User: The target is the addiction module toxin RelE from Mucilaginibacter.

Target sequence: MIYNFSISPKAIKEIQESGDWYEEKQIGLGYRFETQVAAKIESVRSNPFHYPLKGKYREANLPDFPFLILYEIDEVYKAITIASVFHTSRHPNKK

Starting binder: SEEELKKIFDALIDVLKESNLFTEENLEELKKEFEKLSIEEKKKYTRTVYNIGMALIDMVIAKEAAQNGGGKKLKKKAKALKKLFQ

Here is the predicted structure of the unmutated complex.
Amino acid sequence: MIYNFSISPKAIKEIQESGDWYEEKQIGLGYRFETQVAAKIESVRSNPFHYPLKGKYREANLPDFPFLILYEIDEVYKAITIASVFHTSRHPNKK
Amino acid sequence: SEEELKKIFDALIDVLKESNLFTEENLEELKKEFEKLSIEEKKKYTRTVYNIGMALIDMVIAKEAAQNGGGKKLKKKAKALKKLFQ
Repeated sequence: MIYNFSISPKAIKEIQESGDWYEEKQIGLGYRFETQVAAKIESVRSNPFHYPLKGKYREANLPDFPFLILYEIDEVYKAITIASVFHTSRHPNKK
Repeated sequence: SEEELKKIFDALIDVLKESNLFTEENLEELKKEFEKLSIEEKKKYTRTVYNIGMALIDMVIAKEAAQNGGGKKLKKKAKALKKLFQ
């Protein structure tokens, strides 16, 4: 079963803002960040139940950037909704 | 120009639609947000949607080529869109 996905404009803007920040630090680093975001989204789309459920959202981490992708699964429509992409230091449950 | 940017964004949305990866509701949502943004915000937004969307499409094309050779039309459209983004 192939899941379609939805990415909120909020999440797009969060990716944009973080990517711009990394690109200002080093040319190409923002692109690497966005590429890892896309790769993780595809991982979520391919195996949506793999990542842990934390409250109403599931969390998938980026391998080389301290960011989390929050998503939820819509079983009725077989769709993944990417709700947010943000830095782990700003996560309410971060230890 | 803003007119040129709108054409590029619309072309991007058409490619994302052809991919069948995105829900129709999501594509409309992204289009509505684009219209609200200033020209500078539209540029950044379009770049980010492009980077995420095309990376996903490239990965899907690679997976489907391994299975059944699908996605030839999508591949052509993606290639043409990449020329618009330089």

All structures and outcomes here are computed predictions, untested by experiment.

Suppose F22E+N26D+L30S were introduced into the binder. What would happen to its predicted binding?

Advisor: It would probably weaken. E22 still meets target F5, but puts a charge against an aromatic ring. D26 keeps the hydrogen bond to the target's I7 backbone and loses the one to S6, while the small S30 no longer reaches target P9. The starting design remains the running best.

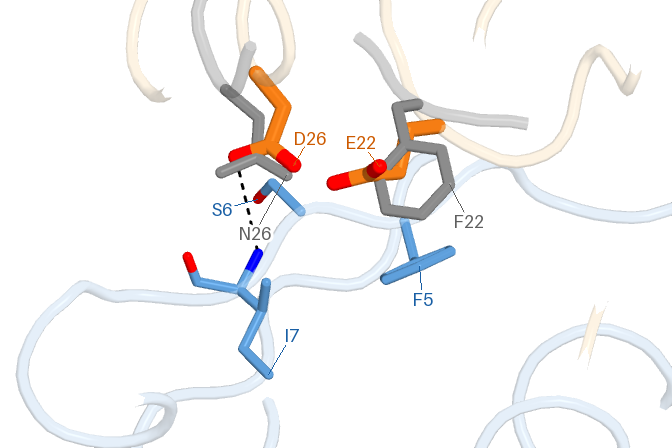
N26D and F22E near target F5, S6 and I7, with old side chains gray, new ones orange and target residues blue. In every panel, a dashed line is a polar contact in that particular model; the discussion ignores those that don't recur across predictions.

User: Relative to the running best, is L21G+N26I+L56Y predicted to bind tighter or looser?

Advisor: Much looser. The binder's loop loses its backbone hydrogen bonds to target F5, from positions 21 and 23, perhaps because glycine loosens it. I26 has no polar side chain to bond with target S6 or I7. Y56 gives up leucine's contacts with target A38, I41 and E42, keeping F5 and reaching R45.

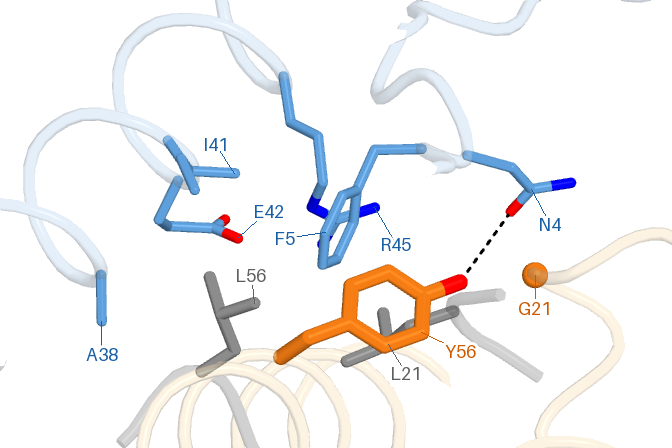
L56Y and L21G with target N4, F5, A38, I41, E42 and R45.

User: Is L21M+L30P+Y45M+L56K predicted to bind worse than the running best?

Advisor: Yes, far worse, and no reliable complex emerges, so any explanation is inference. K56 would bring a charge to the hydrophobic patch around target F5 and I41, and P30 could disrupt the binder's second helix.

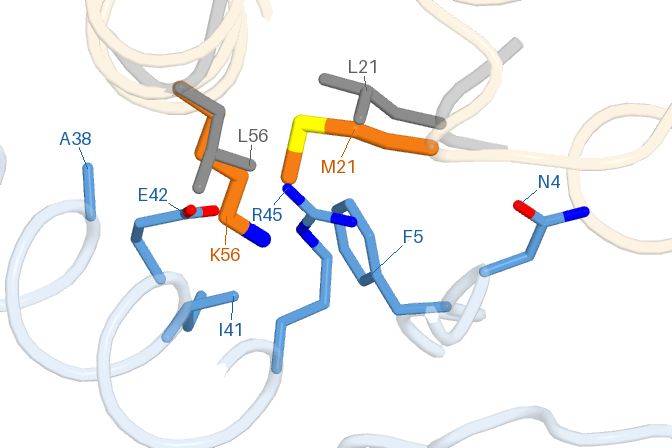
L56K and L21M laid onto the earlier design's pose, near target F5, A38, I41 and R45.

User: Classify the predicted effect of L21S+Y45W+K63R on binding as increased, decreased or unchanged.

Advisor: Increased, making this the running best. S21 keeps the backbone bond to target F5 and adds a hydrogen bond to target R45. W45 loses tyrosine's backbone bond with target Q16, but its broader ring covers P9 as well as I12. R63 retains the salt bridge to target E42 and reaches I2, though it sits near the like-charged R45. No single mutation can be credited.

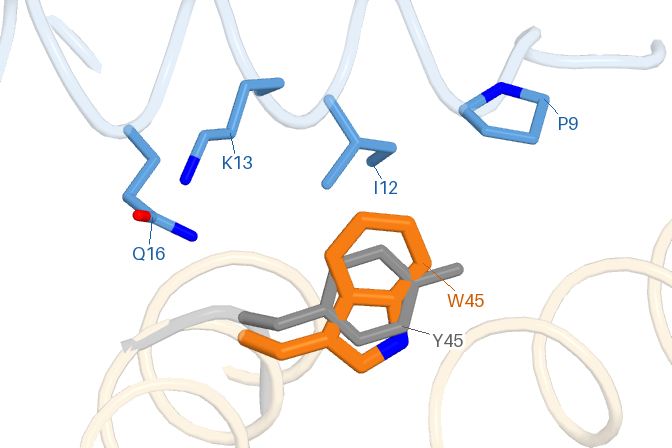
Y45W with target P9, I12, K13 and Q16.

User: What would T23Y+K44S+N51V+R63L do to predicted binding?

Advisor: It would likely weaken sharply. V51 still lies against target Y31 and E34 but cannot hydrogen-bond to E34, and L63 forfeits the salt bridge to target E42. Y23 preserves the backbone bond to target F5. New hydrogen bonds, from S44 to target D20 and from binder T48 to E34, apparently do not compensate.

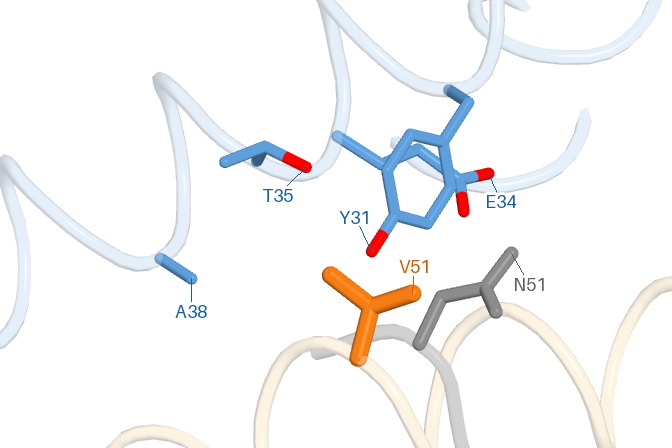
N51V with target Y31, E34, T35 and A38.

User: Is E29P+L30I+L56M+R63Y a tighter or looser binder than the running best, as modelled?

Advisor: Far looser. M56 keeps target F5 and E42 but loses I41, and Y63 abandons the salt bridge to E42. I30 gains target I12 and P29 still touches target P9, although proline may strain the binder's helix. Binder T23 also loses its backbone bond to F5.

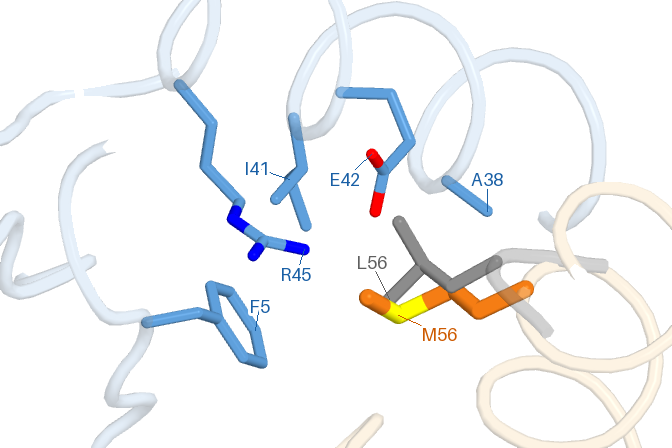
L56M with target F5, A38, I41, E42 and R45.

User: Is E3K+F22V+I52V expected to bind worse than the running best?

Advisor: No, it's predicted to be better, and it becomes the running best. V22 maintains the contact with target F5 using a smaller side chain. V52 trades target I15 and V37 for A38 while keeping E34, and K3 lies off the interface. Binder L30 gains target I12, but L56 loses A38 and I41, so the contacts don't clearly explain the gain.

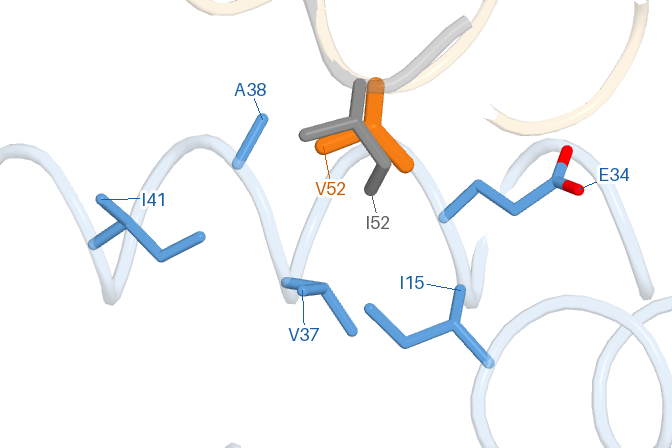
I52V with target I15, E34, V37, A38 and I41.

User: Does T23E+I39L+A65I leave predicted binding increased, decreased or unchanged?

Advisor: Essentially unchanged, so it is not carried forward. E23 adds a hydrogen bond to target N4 and touches A79, while keeping the backbone bond to F5, which needs no particular side chain. Binder positions 39 and 65 make no lasting contact with the target before or after.

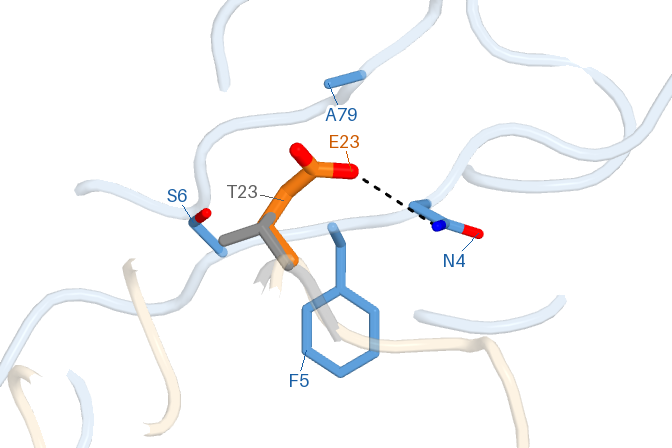
T23E with target N4, F5, S6 and A79.

User: Suppose I8K+R47K+A55V+M59F were introduced. What would happen to predicted binding?

Advisor: It would likely improve, and this becomes the running best. Where alanine only grazed target T35 and A38, V55 rests against both, plausibly filling a gap. F59 covers target A39 and E42 but releases A38, and binder L56 regains A38 and I41. K47 preserves the salt bridge to target D20, and K8 is outside the interface. Binder S21 loses its bond to target R45. Snugger hydrophobic packing along the target helix may be the reason.

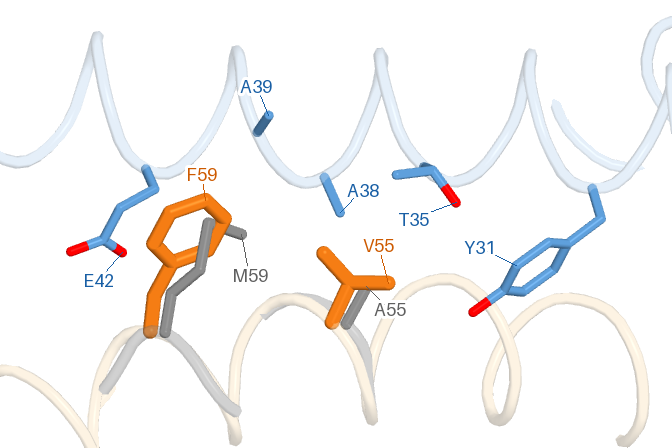
M59F and A55V with target Y31, T35, A38, A39 and E42.

User: Relative to the running best, is V22I+N26V+V49N+F59Y predicted to be tighter or looser?

Advisor: Much looser, with no dependable placement on the target. V26 cannot supply asparagine's hydrogen bond to the target's I7 backbone, and N49 would put a polar amide against target I12. Either could matter more than the modest additions at 22 and 59.

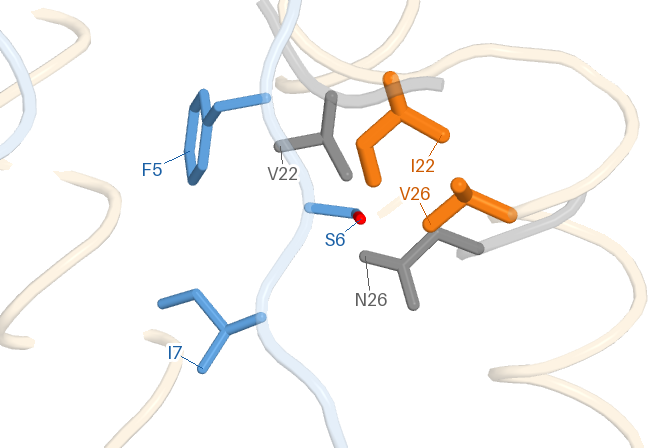
N26V and V22I with target F5, S6 and I7.

User: Is S21I+T48N+N51K worse than the running best in predicted binding?

Advisor: Yes, by a wide margin, and the binding mode is unresolved. I21 adds bulk where the loop pairs with target F5. N48 removes the methyl-bearing threonine beside target I15 and Q16. K51 could in principle pair with target E34, but may be too long for asparagine's place next to Y31.

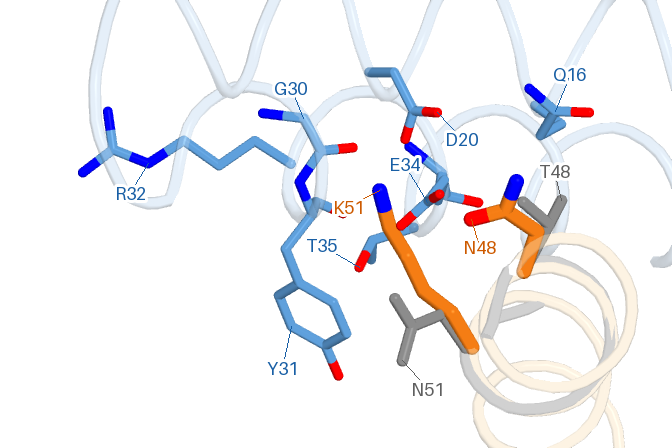
T48N and N51K laid onto the earlier design's pose, near target Q16, Y31 and E34.

User: Classify the predicted effect of L56Y+F59H+R63Y on binding.

Advisor: Greatly decreased. Y56 again loses target A38 and I41 and reaches R45, suggesting its ring doesn't fit where leucine sits. H59 hydrogen-bonds to target E42 but leaves A39, and Y63 loses the E42 salt bridge. Binder K47's salt bridge to target D20 also disappears.

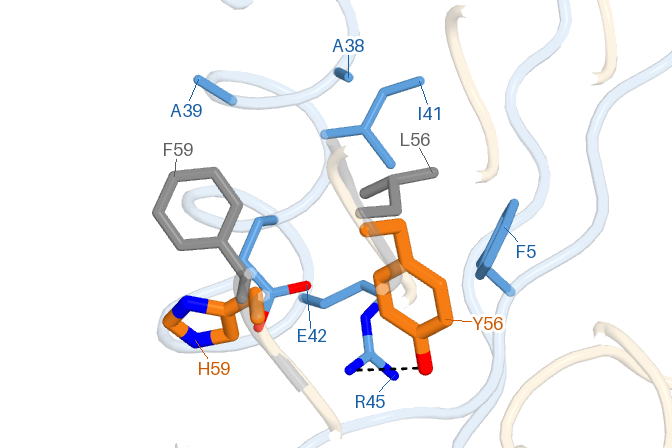
L56Y and F59H with target F5, A38, A39, I41, E42 and R45.

User: What would S21A+V22F+W45F+V55K do to predicted binding?

Advisor: It would probably weaken. A21 and F22 both keep their contacts with target F5. F45 holds target I12 and gains a backbone bond with Q16, but no longer covers P9. K55 stretches to target Y31, bringing a charge to the uncharged surface at T35 and A38. Binder E33 regains a salt bridge to target K13, while K47 loses its own to D20.

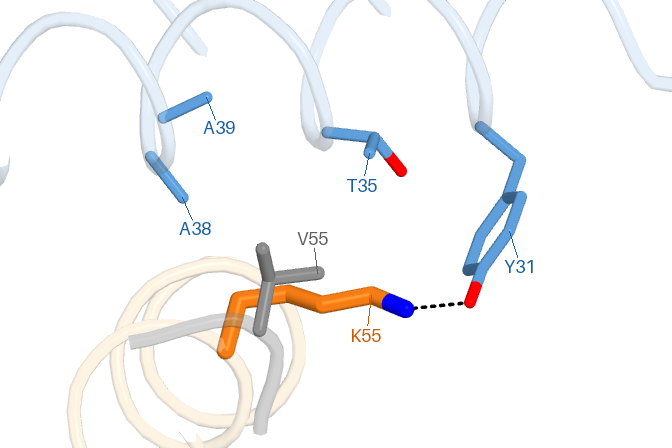
V55K with target Y31, T35, A38 and A39.

User: Is S21D+N26M+K44Y+L56Y expected to be tighter or looser than the running best?

Advisor: Far looser, and the prediction settles on no credible arrangement. M26 would remove the hydrogen bond to the target's I7 backbone, and Y56 repeats a ring that has appeared only in poorly scoring company. What D21 does beside target F5, or Y44 beside Q16, is unclear.

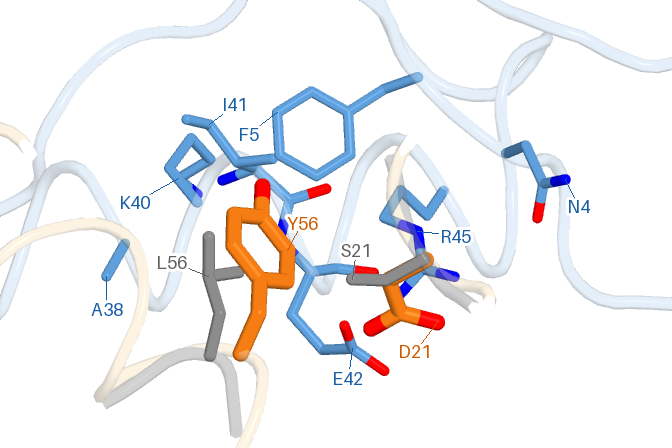
L56Y and S21D laid onto the earlier design's pose, near target N4, F5, I41 and R45.

User: Is N51I+V52S+R63H predicted to bind worse than the running best?

Advisor: Yes, far worse, with the binder's position left uncertain. I51 cannot hydrogen-bond to target E34, and S52 puts a hydroxyl where valine met target A38. H63, short and mostly neutral, is unlikely to sustain the salt bridge to target E42.

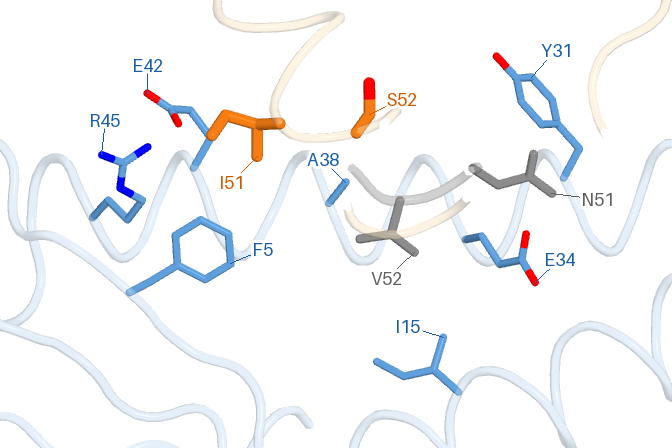
V52S and N51I with target I15, Y31, E34 and A38.

User: Does N26I+E29V+T48H increase, decrease or preserve predicted binding?

Advisor: It decreases it greatly, yielding no trustworthy complex. I26 once more removes the amide that bonds to the target's I7 backbone. H48 may crowd target I15 and Q16, where threonine fits, and V29 is a poorer helix former than the glutamate beside target P9.

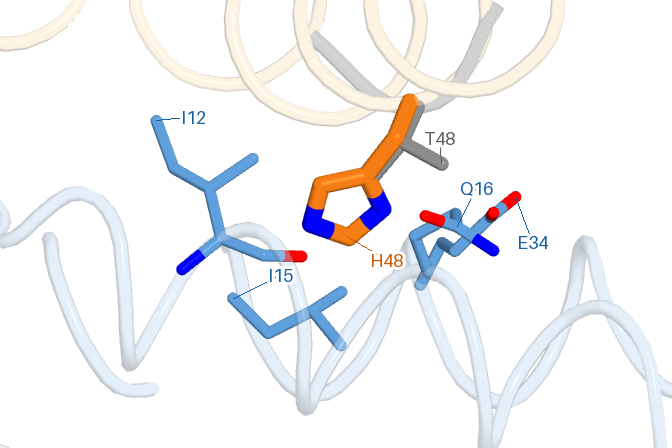
T48H laid onto the earlier design's pose, near target I12, I15, Q16 and E34.

User: Suppose V22I+L56I+F59L were introduced. What would happen to predicted binding?

Advisor: Probably little change at all, so the running best stays. I22 still meets target F5, and I56 keeps leucine's contacts with target F5, A38, I41 and E42. L59 loses target A39 but holds E42. These hydrophobic swaps seem to be tolerated.

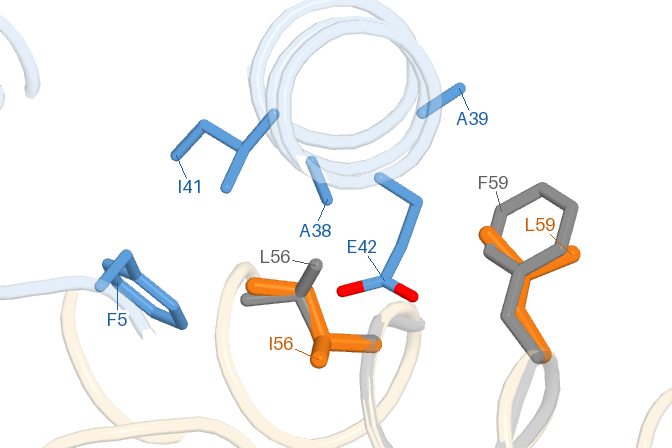
L56I and F59L with target F5, A38, A39, I41 and E42.

User: Relative to the running best, is S21A+F59M+R63K predicted to be tighter or looser?

Advisor: Neither; predicted affinity is comparable, and the mutations are not kept. A21 retains the backbone bond to target F5, and M59 covers target A39 and E42 as phenylalanine did. K63 keeps the E42 salt bridge, exchanging contact with target I2 for a hydrogen bond to S46. Binder L56 loses A38 and E42 at no evident cost.

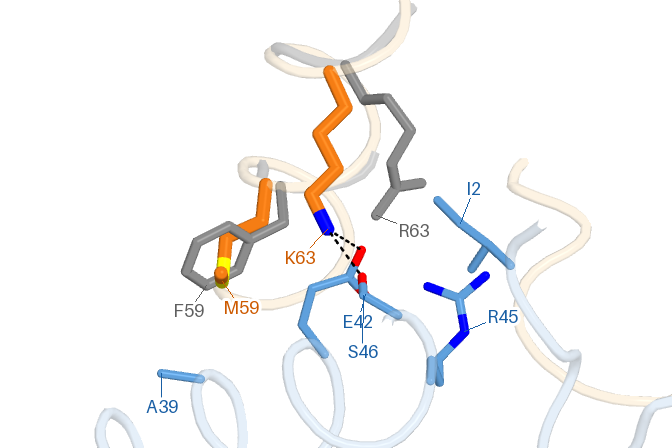
R63K and F59M with target I2, A39, E42, R45 and S46.

User: Which design is best overall?

Advisor: The one combining L21S+Y45W+K63R, E3K+F22V+I52V and I8K+R47K+A55V+M59F. It is predicted to bind far better than the start, with a confidently modelled interface.

Final binder: SEKELKKKFDALIDVLKESNSVTEENLEELKKEFEKLSIEEKKKWTKTVYNVGMVLIDFVIAREAAQNGGGKKLKKKAKALKKLFQ

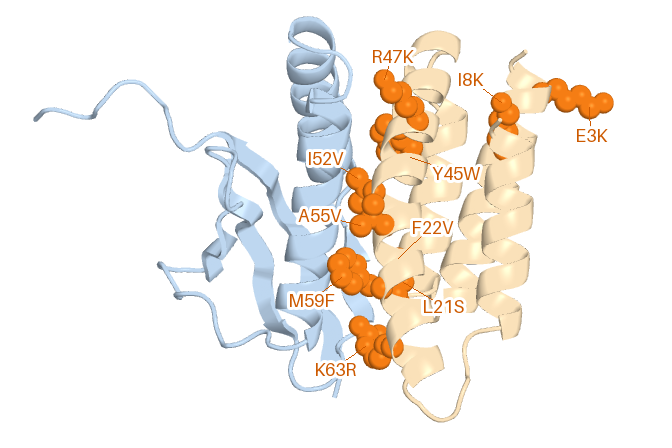
The final complex, with the target pale blue, the binder pale orange and side chains that differ from the start as orange spheres.

User: What does this target want from a binder?

Advisor: The predictions favor a loop that pairs with the target's strand and a helix that lies along its helices, though mutations came in groups, so each preference is an inference.

In the loop, binder positions 21 and 23 bond through their backbones to target F5. Small serine or alanine suits 21, and valine or isoleucine suits 22. Just beyond, N26 bonds to the target's I7 backbone, and every design replacing it fares worse.

Along the binder's third helix, the predictions favor W45 over target P9 and I12, a positive residue at 47 for D20, T48 against I15 and Q16, V49 against I12, and N51 bonding to E34. Valines at 52 and 55 suit the surface around target A38. Position 56 prefers leucine or isoleucine against target F5 and I41, 59 accepts phenylalanine, methionine or leucine, and 63 wants arginine or lysine for target E42.

They disfavor tyrosine, lysine or methionine at 56, lysine at 55, proline in the second helix, and giving up the polar contacts at 26, 51 and 63.